# A helical minibinder against a Brevundimonas DUF6894 protein

The target is a DUF6894 domain-containing protein from Brevundimonas, possibly a single domain of it, and the binder has 91 residues.

Target sequence: MTRFHFHAADGTPFRDRHGEELPDLDAARTVALDILTEMLPSRAVEFWDQKSFSVSVKDETGRLVAVLMTMAVVDPEPLADVPPES

Starting design: EEEEEEEEEEMTEEEIMKEVQETMSDMNKDMDAIEEMLEEALGGNSEVIRFIIDVRRNQIKNMAKNPNYPEQYRQFRRFMRRRRRRRAEEQ

Structure prediction before any mutation:
Amino acid sequence: MTRFHFHAADGTPFRDRHGEELPDLDAARTVALDILTEMLPSRAVEFWDQKSFSVSVKDETGRLVAVLMTMAVVDPEPLADVPPES
Amino acid sequence: EEEEEEEEEEMTEEEIMKEVQETMSDMNKDMDAIEEMLEEALGGNSEVIRFIIDVRRNQIKNMAKNPNYPEQYRQFRRFMRRRRRRRAEEQ
């Protein structure tokens, strides 16, 4: 069992101070995906504002052992007459 | 006699804003590590690496301006606690 911390971020940082004791890195990767898929839909406005959402996985020593980065790349020439949010 | 056991559920707004500053500092340190990971993985794609780094840098800049952070952080803490409990029940 090793403790991992899962820090999420878009335009807002979400520090996971408690962490979670997990048996291995496979479990940590699953937790990171769960956090991503559970948080991202409810934060669609923030995601499209920043075009990015990330989950960073750190071990007990503070080492960054993995990062999940979800990014949107958009057409640099949007519709000139109509805002995208219409 | 000490009520520190229950502080994890109720952080003050001032404590939360201190967390923001510390988290922003950690994210800046993480940028160096992330850039190194990207260079190892992507090699000669310096434009992609710069794009990713610039996106993250802009996120950090916007964090200093978020007036809703205290409530969002409290929601995040409750979300993480509930998720840990759900996972423990599945094992």
């Amino acid at each position: 069992m090793t403790r991992f911390h899962f820090h999420a971020a878009d335009g807002t940082p979400f520090r996971d101070r408690h962490g979670e004791e997990l048996p291995d890195l496979d479990a940590a990767r699953t937790v990171a995906l769960d956090i991503l898929t559970e948080m991202l839909p409810s934060r669609a406005v923030e995601f499209w504002d920043q075009k990015s959402f990330s989950v960073s996985v750190k071990d007990e020593t503070g080492r960054l052992v993995a990062v999940l980065m979800t990014m949107a790349v958009v057409d640099p020439e949007p519709l000139a007459d109509v805002p995208p949010e219409s | 006699e000490e009520e520190e056991e229950e502080e994890e559920e109720e952080m003050t707004e001032e404590e939360i804003m201190k967390e923001v500053q510390e988290t922003m500092s950690d994210m800046n340190k993480d940028m160096d590590a992330i850039e190194e990971m990207l260079e190892e993985a992507l090699g000669g794609n310096s434009e992609v690496i710069r794009f990713i780094i610039d996106v993250r840098r802009n996120q950090i800049k916007n964090m200093a301006k978020n007036p809703n952070y205290p409530e969002q952080y409290r929601q995040f803490r409750r979300f993480m606690r509930r998720r840990r409990r759900r996972r423990a029940e599945e094992q």

All structures and binding effects described here come from computation rather than measurement.

The binder sits on the target with three helices. Helix 1 forms salt bridges with the target's R15, R17 and K58 and rests against L64 and V67. Helix 2 crosses the target's strands at M69 and M71. Helix 3 follows the target's loop from T12 to H18, then meets a target helix around I35 and M39.

Each candidate carries one binder edit and is compared with the parent sequence, the best design so far.

## The first loop and the polar contacts

Adding M11L to the binder should make no difference to predicted binding. Neither methionine nor leucine keeps a steady contact with the target from this loop position, so there is probably little to gain or lose. The starting design remains the parent sequence.

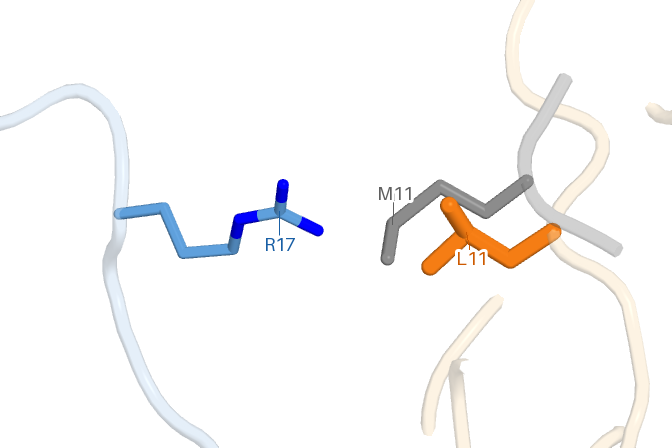
M11L near the target's R17, with the old side chain in gray, the new one in orange and target residues in blue. These views use one predicted model apiece and draw its polar contacts as dashes; the discussion ignores those that don't recur across predictions.

Predicted affinity is maintained following R83M, in helix 3. The arginine forms a salt bridge with the target's E20 and lies against I35, while methionine gives up the bridge and touches D34 and I35. The added packing may offset the lost charge pair. The edit is not kept.

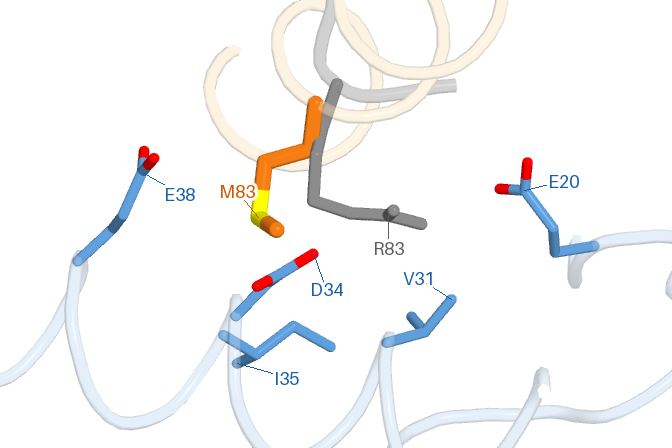
R83M with the target's E20, V31, D34, I35 and E38.

The Q59L candidate is predicted to bind on a par with the parent sequence. In helix 2, glutamine hydrogen-bonds to the backbone of the target's D10 and S52. Leucine cannot, but it fits against D10, Q50 and S52, apparently an even trade. Glutamine stays.

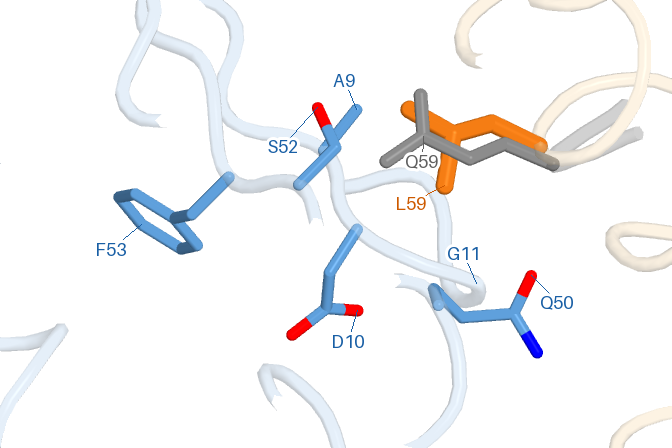
Q59L with the target's D10, Q50 and S52.

Set against the parent sequence, E22A is equivalent in modelled binding. Glutamate and alanine alike only graze the target's R15 from helix 1, which suggests that the charge does little in this pose. The edit is set aside.

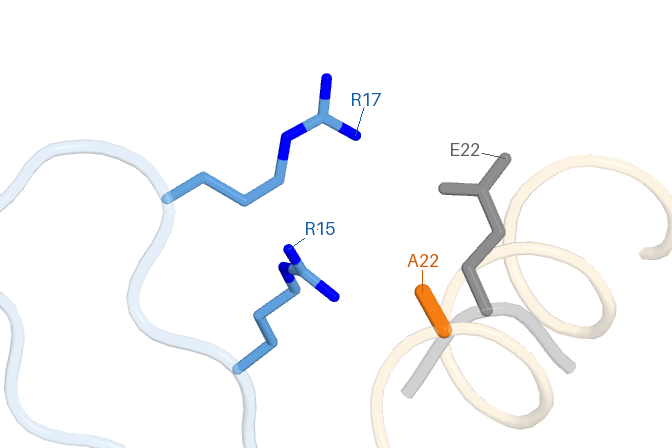
E22A with the target's R15 and R17.

## The target's strands and L64

Introducing A33I is expected to leave binding unchanged. Isoleucine turns alanine's glancing touch on the target's L64 into proper packing. The binder's I34 and M37 already contact that leucine, so another partner from helix 1 may add little. Alanine stays.

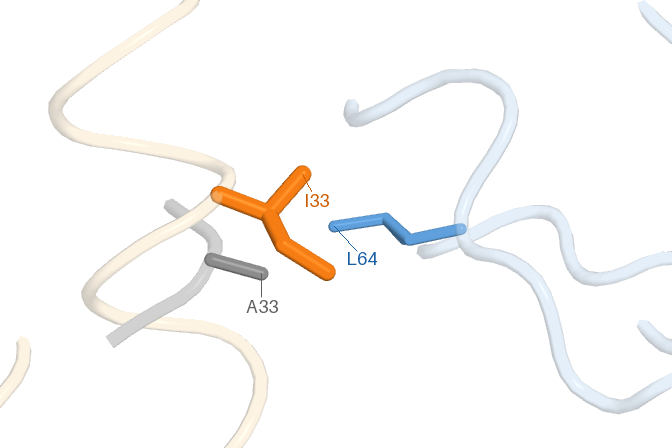
A33I beside the target's L64.

Computed affinity also holds steady after M37F. The aromatic ring leans on the target's L64 as the methionine does, and its bulk finds no new partner. Either hydrophobic side chain seems to serve, and the parent sequence stands.

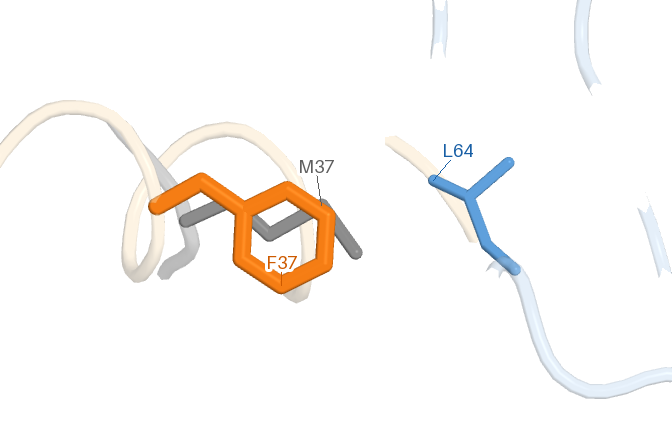
M37F beside the target's L64.

The F51M candidate likely binds as well as the parent sequence, according to the prediction. In helix 2, phenylalanine spans the target's M71 and V73, whereas methionine reaches only V73. The loss may be tolerated because the binder's I52 and V55 also cover M71. The edit is not carried forward.

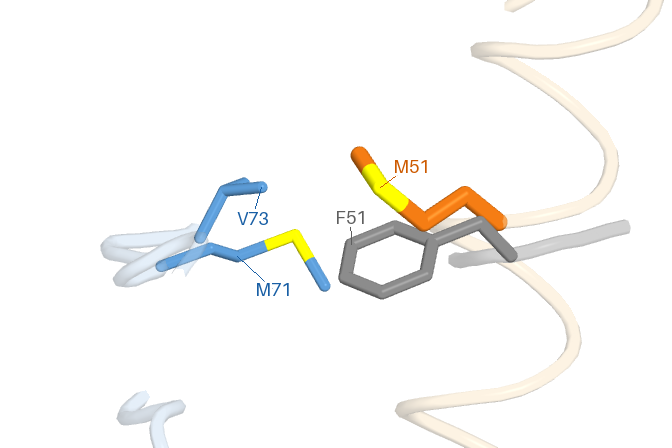
F51M with the target's M71 and V73.

## The T12–F14 loop and the contacts on either side

Compared with the parent sequence, Q72E is equivalent in predicted strength. Glutamate preserves this helix 3 position's hydrogen bond to the target's T12 and its contact with F14, and adds packing against T12 and a salt bridge to R43. Charge pairs cost energy to strip of water, which may explain the lack of benefit. Glutamine is retained.

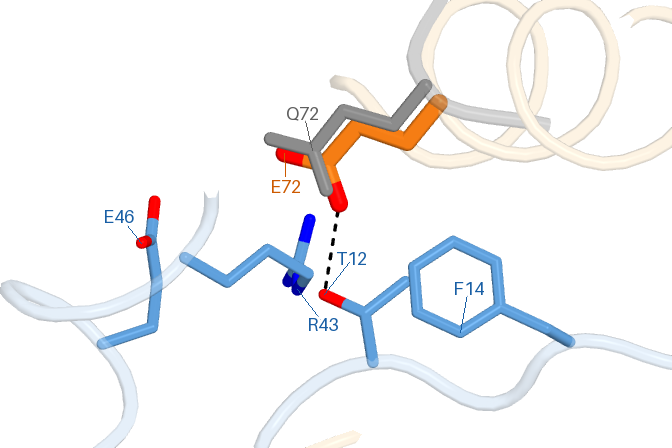
Q72E with the target's T12, F14 and R43.

Adding M63V, in helix 2, should leave modelled binding much as it is. Methionine covers the target's T12 and P13, and the shorter valine covers only P13. New hydrogen bonds from the binder's R56 and Q59 may compensate. The parent sequence is unchanged.

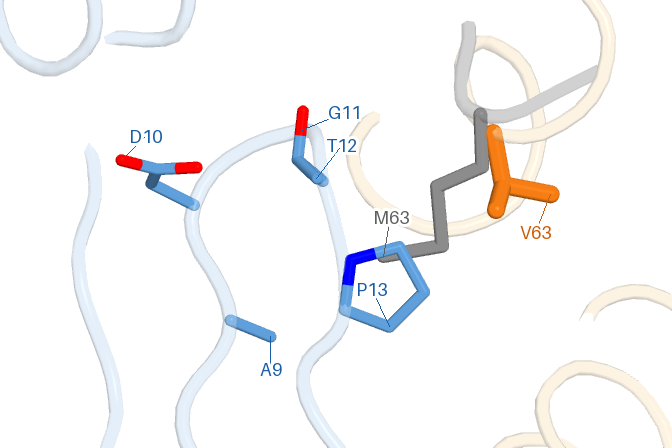
M63V with the target's G11, T12 and P13.

Predicted affinity is maintained following I34V. Isoleucine nestles against the target's L64 and V67, while valine, one carbon smaller, merely brushes these and M69. A close fit at this helix 1 position appears dispensable, but the edit offers no advantage and is dropped.

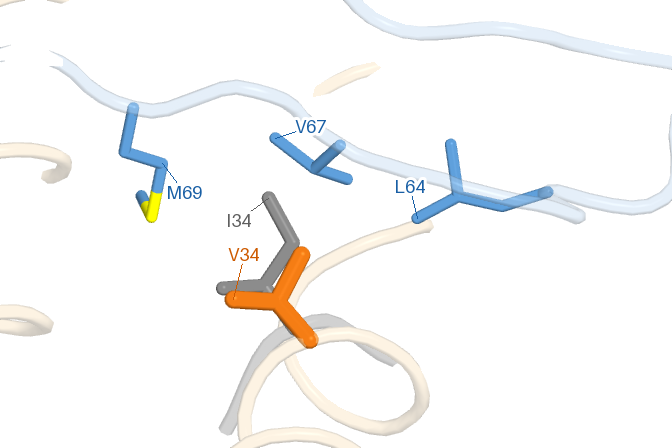
I34V with the target's L64, V67 and M69.

For V20I, the prediction is binding on a par with the parent sequence. Valine in helix 1 touches the target's P13, but isoleucine, although larger, holds no lasting contact. Several other binder residues surround that proline and may make the loss unimportant. Valine stays.

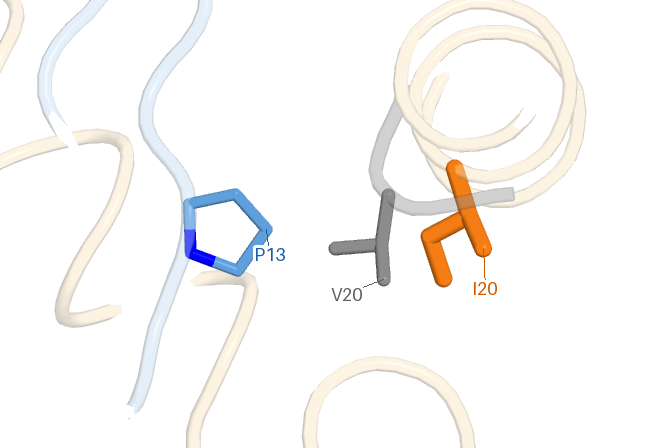
V20I near the target's P13.

R86K and the parent sequence are equivalent in computed binding. Lysine keeps the positive charge but loses arginine's salt bridge to the target's E38. Next to it in helix 3, the binder's R87 gains contacts with the target's L22 and the backbone of E21, perhaps making up the difference. The edit is not adopted.

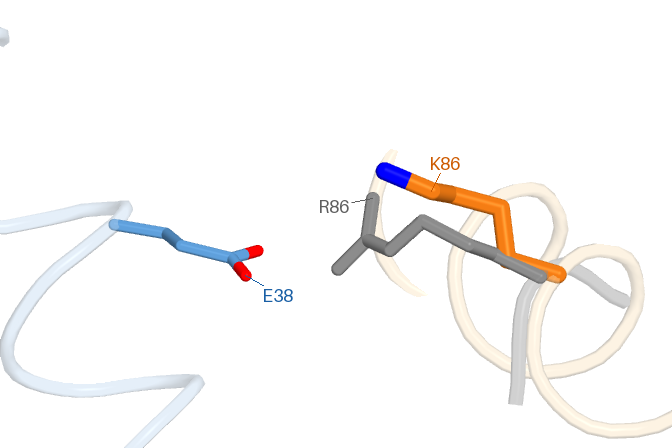
R86K near the target's E38.

Adding Q72W is predicted to make binding weaker. Tryptophan lies against the target's T12, F14 and R43 but lacks the hydrogen bond to T12 that both glutamine and glutamate make. The binder's Y73 also loses its hydrogen bond to the backbone of the target's R15. The site seems to suit a slender polar side chain better than a broad ring, and the edit is rejected.

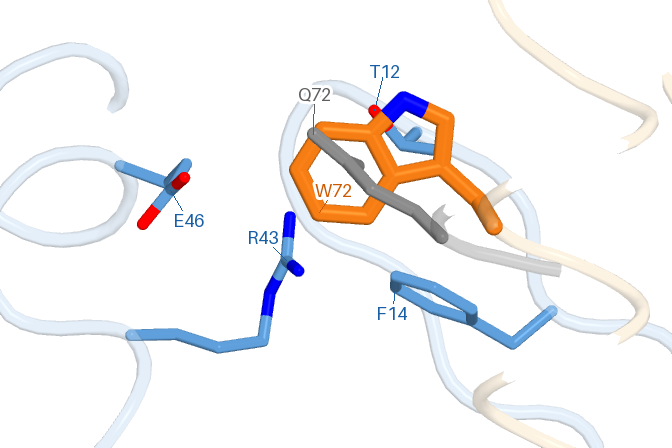
Q72W with the target's T12, F14, R43 and E46.

## Helix 1 at the target's K58

Predicted affinity falls sharply following D30L. Leucine exchanges aspartate's salt bridge with the target's K58 for contact with L64 and V67. The pose shifts: the binder's D26 takes over K58, and its I34 and M37 both lose L64. The aspartate probably helps position helix 1, a role that hydrophobic contact does not replace, and it is retained.

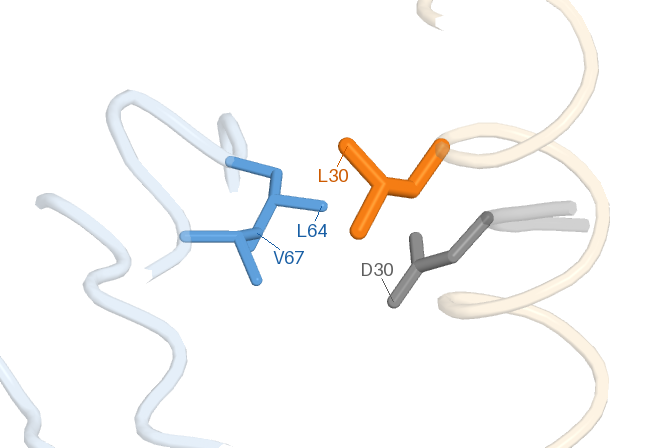
D30L with the target's L64 and V67, showing the old binder laid onto the new pose.

## Helices 2 and 3 along the target's loop and helix

The Y69V candidate is predicted to bind far more tightly than the parent sequence. Near the start of helix 3, tyrosine covers the target's T12 and P13 and hydrogen-bonds to the P13 backbone, while valine touches only T12.

The residue's own contacts do not explain the gain, but its neighbours offer a clue. The binder's N66 now hydrogen-bonds to the target's G11 backbone, Q72 bonds to E46, and Y73 settles against P13, although some contacts with the target's R15 and E20 disappear. Removing the ring plausibly lets the helix seat better along the loop. This candidate becomes the parent sequence.

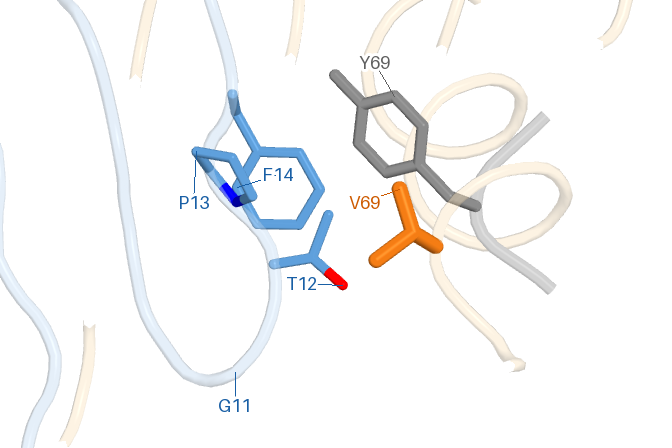
Y69V with the target's G11, T12, P13 and F14.

Against this new parent sequence, M63E is weaker in predicted binding. Glutamate keeps methionine's contacts with the target's T12 and P13 and adds G11, but its charge finds no partner. The binder's Q59 loses hold of the target's D10, and new salt bridges from helix 1 do not appear to compensate. Since valine is tolerated here in the starting design, the likely problem is a negative charge in a nonpolar contact near the acidic D10. Methionine stays.

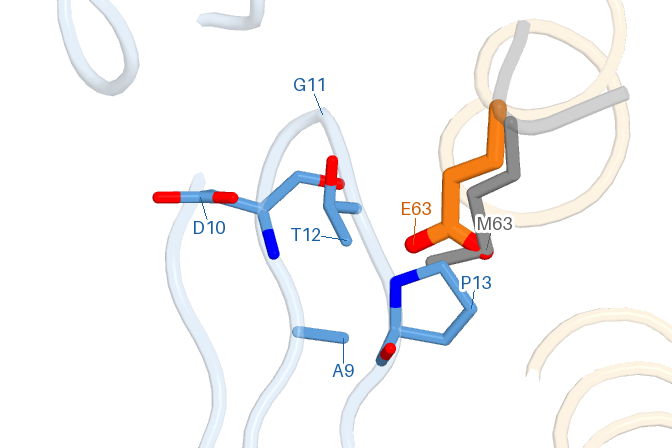
M63E with the target's D10, G11, T12 and P13.

Adding R83F is expected to make binding tighter. Phenylalanine gives up arginine's salt bridge to the target's E20, keeps I35, and spreads across V31, D34 and E38 on the target's helix. Methionine, tried in the starting design, reaches less of this surface and brings no predicted gain, so the broad, rigid ring probably matters more than hydrophobicity alone. The edit is carried forward.

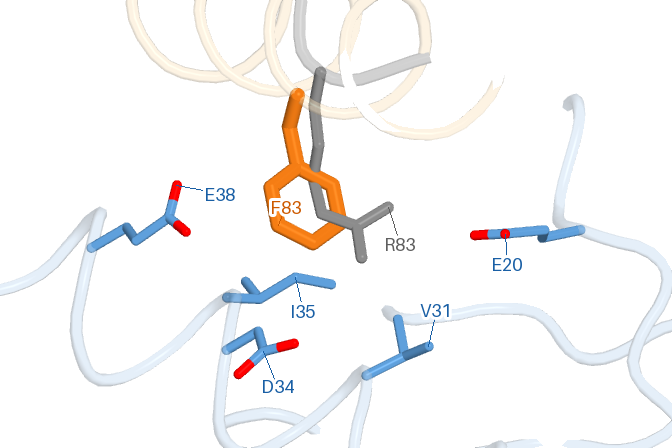
R83F with the target's E20, V31, D34, I35 and E38.

## The assembled interface

The best design combines Y69V and R83F. It is predicted to bind far better than the starting design, and its interface is modelled with confidence.

Final design: EEEEEEEEEEMTEEEIMKEVQETMSDMNKDMDAIEEMLEEALGGNSEVIRFIIDVRRNQIKNMAKNPNVPEQYRQFRRFMRRFRRRRAEEQ

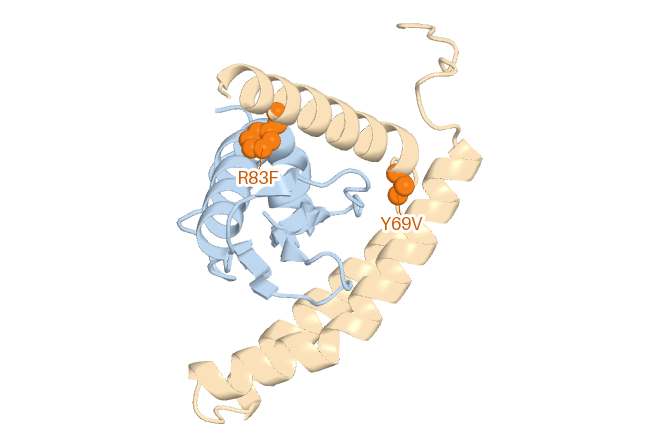
The whole final complex, with the target in pale blue, the binder in pale orange and the side chains that differ from the start as orange spheres.

## What the target asks of a binder

The predictions favor a helix 3 that lies closely along the target's T12–F14 loop and continues onto its helix. That means a compact valine at binder position 69 rather than tyrosine, glutamine or glutamate at 72 to hydrogen-bond with T12, and phenylalanine at 83 to cover V31 and I35. In the final model, the binder's Y73, F76, F79 and M80 supply much of the packing between these positions, though their individual contributions are untested.

On the other helices, the predictions favor aspartate at binder position 30, opposite the target's K58, and a nonpolar side chain at 63, against P13. The hydrophobic contacts from positions 34, 37 and 51 tolerate modest changes, while extra bulk beside the target's L64 or an added salt bridge to R43 brings no computed benefit. The substitutions to avoid are leucine at 30, glutamate at 63 and tryptophan at 72, each of which is predicted to weaken binding while also disturbing its neighbours' contacts.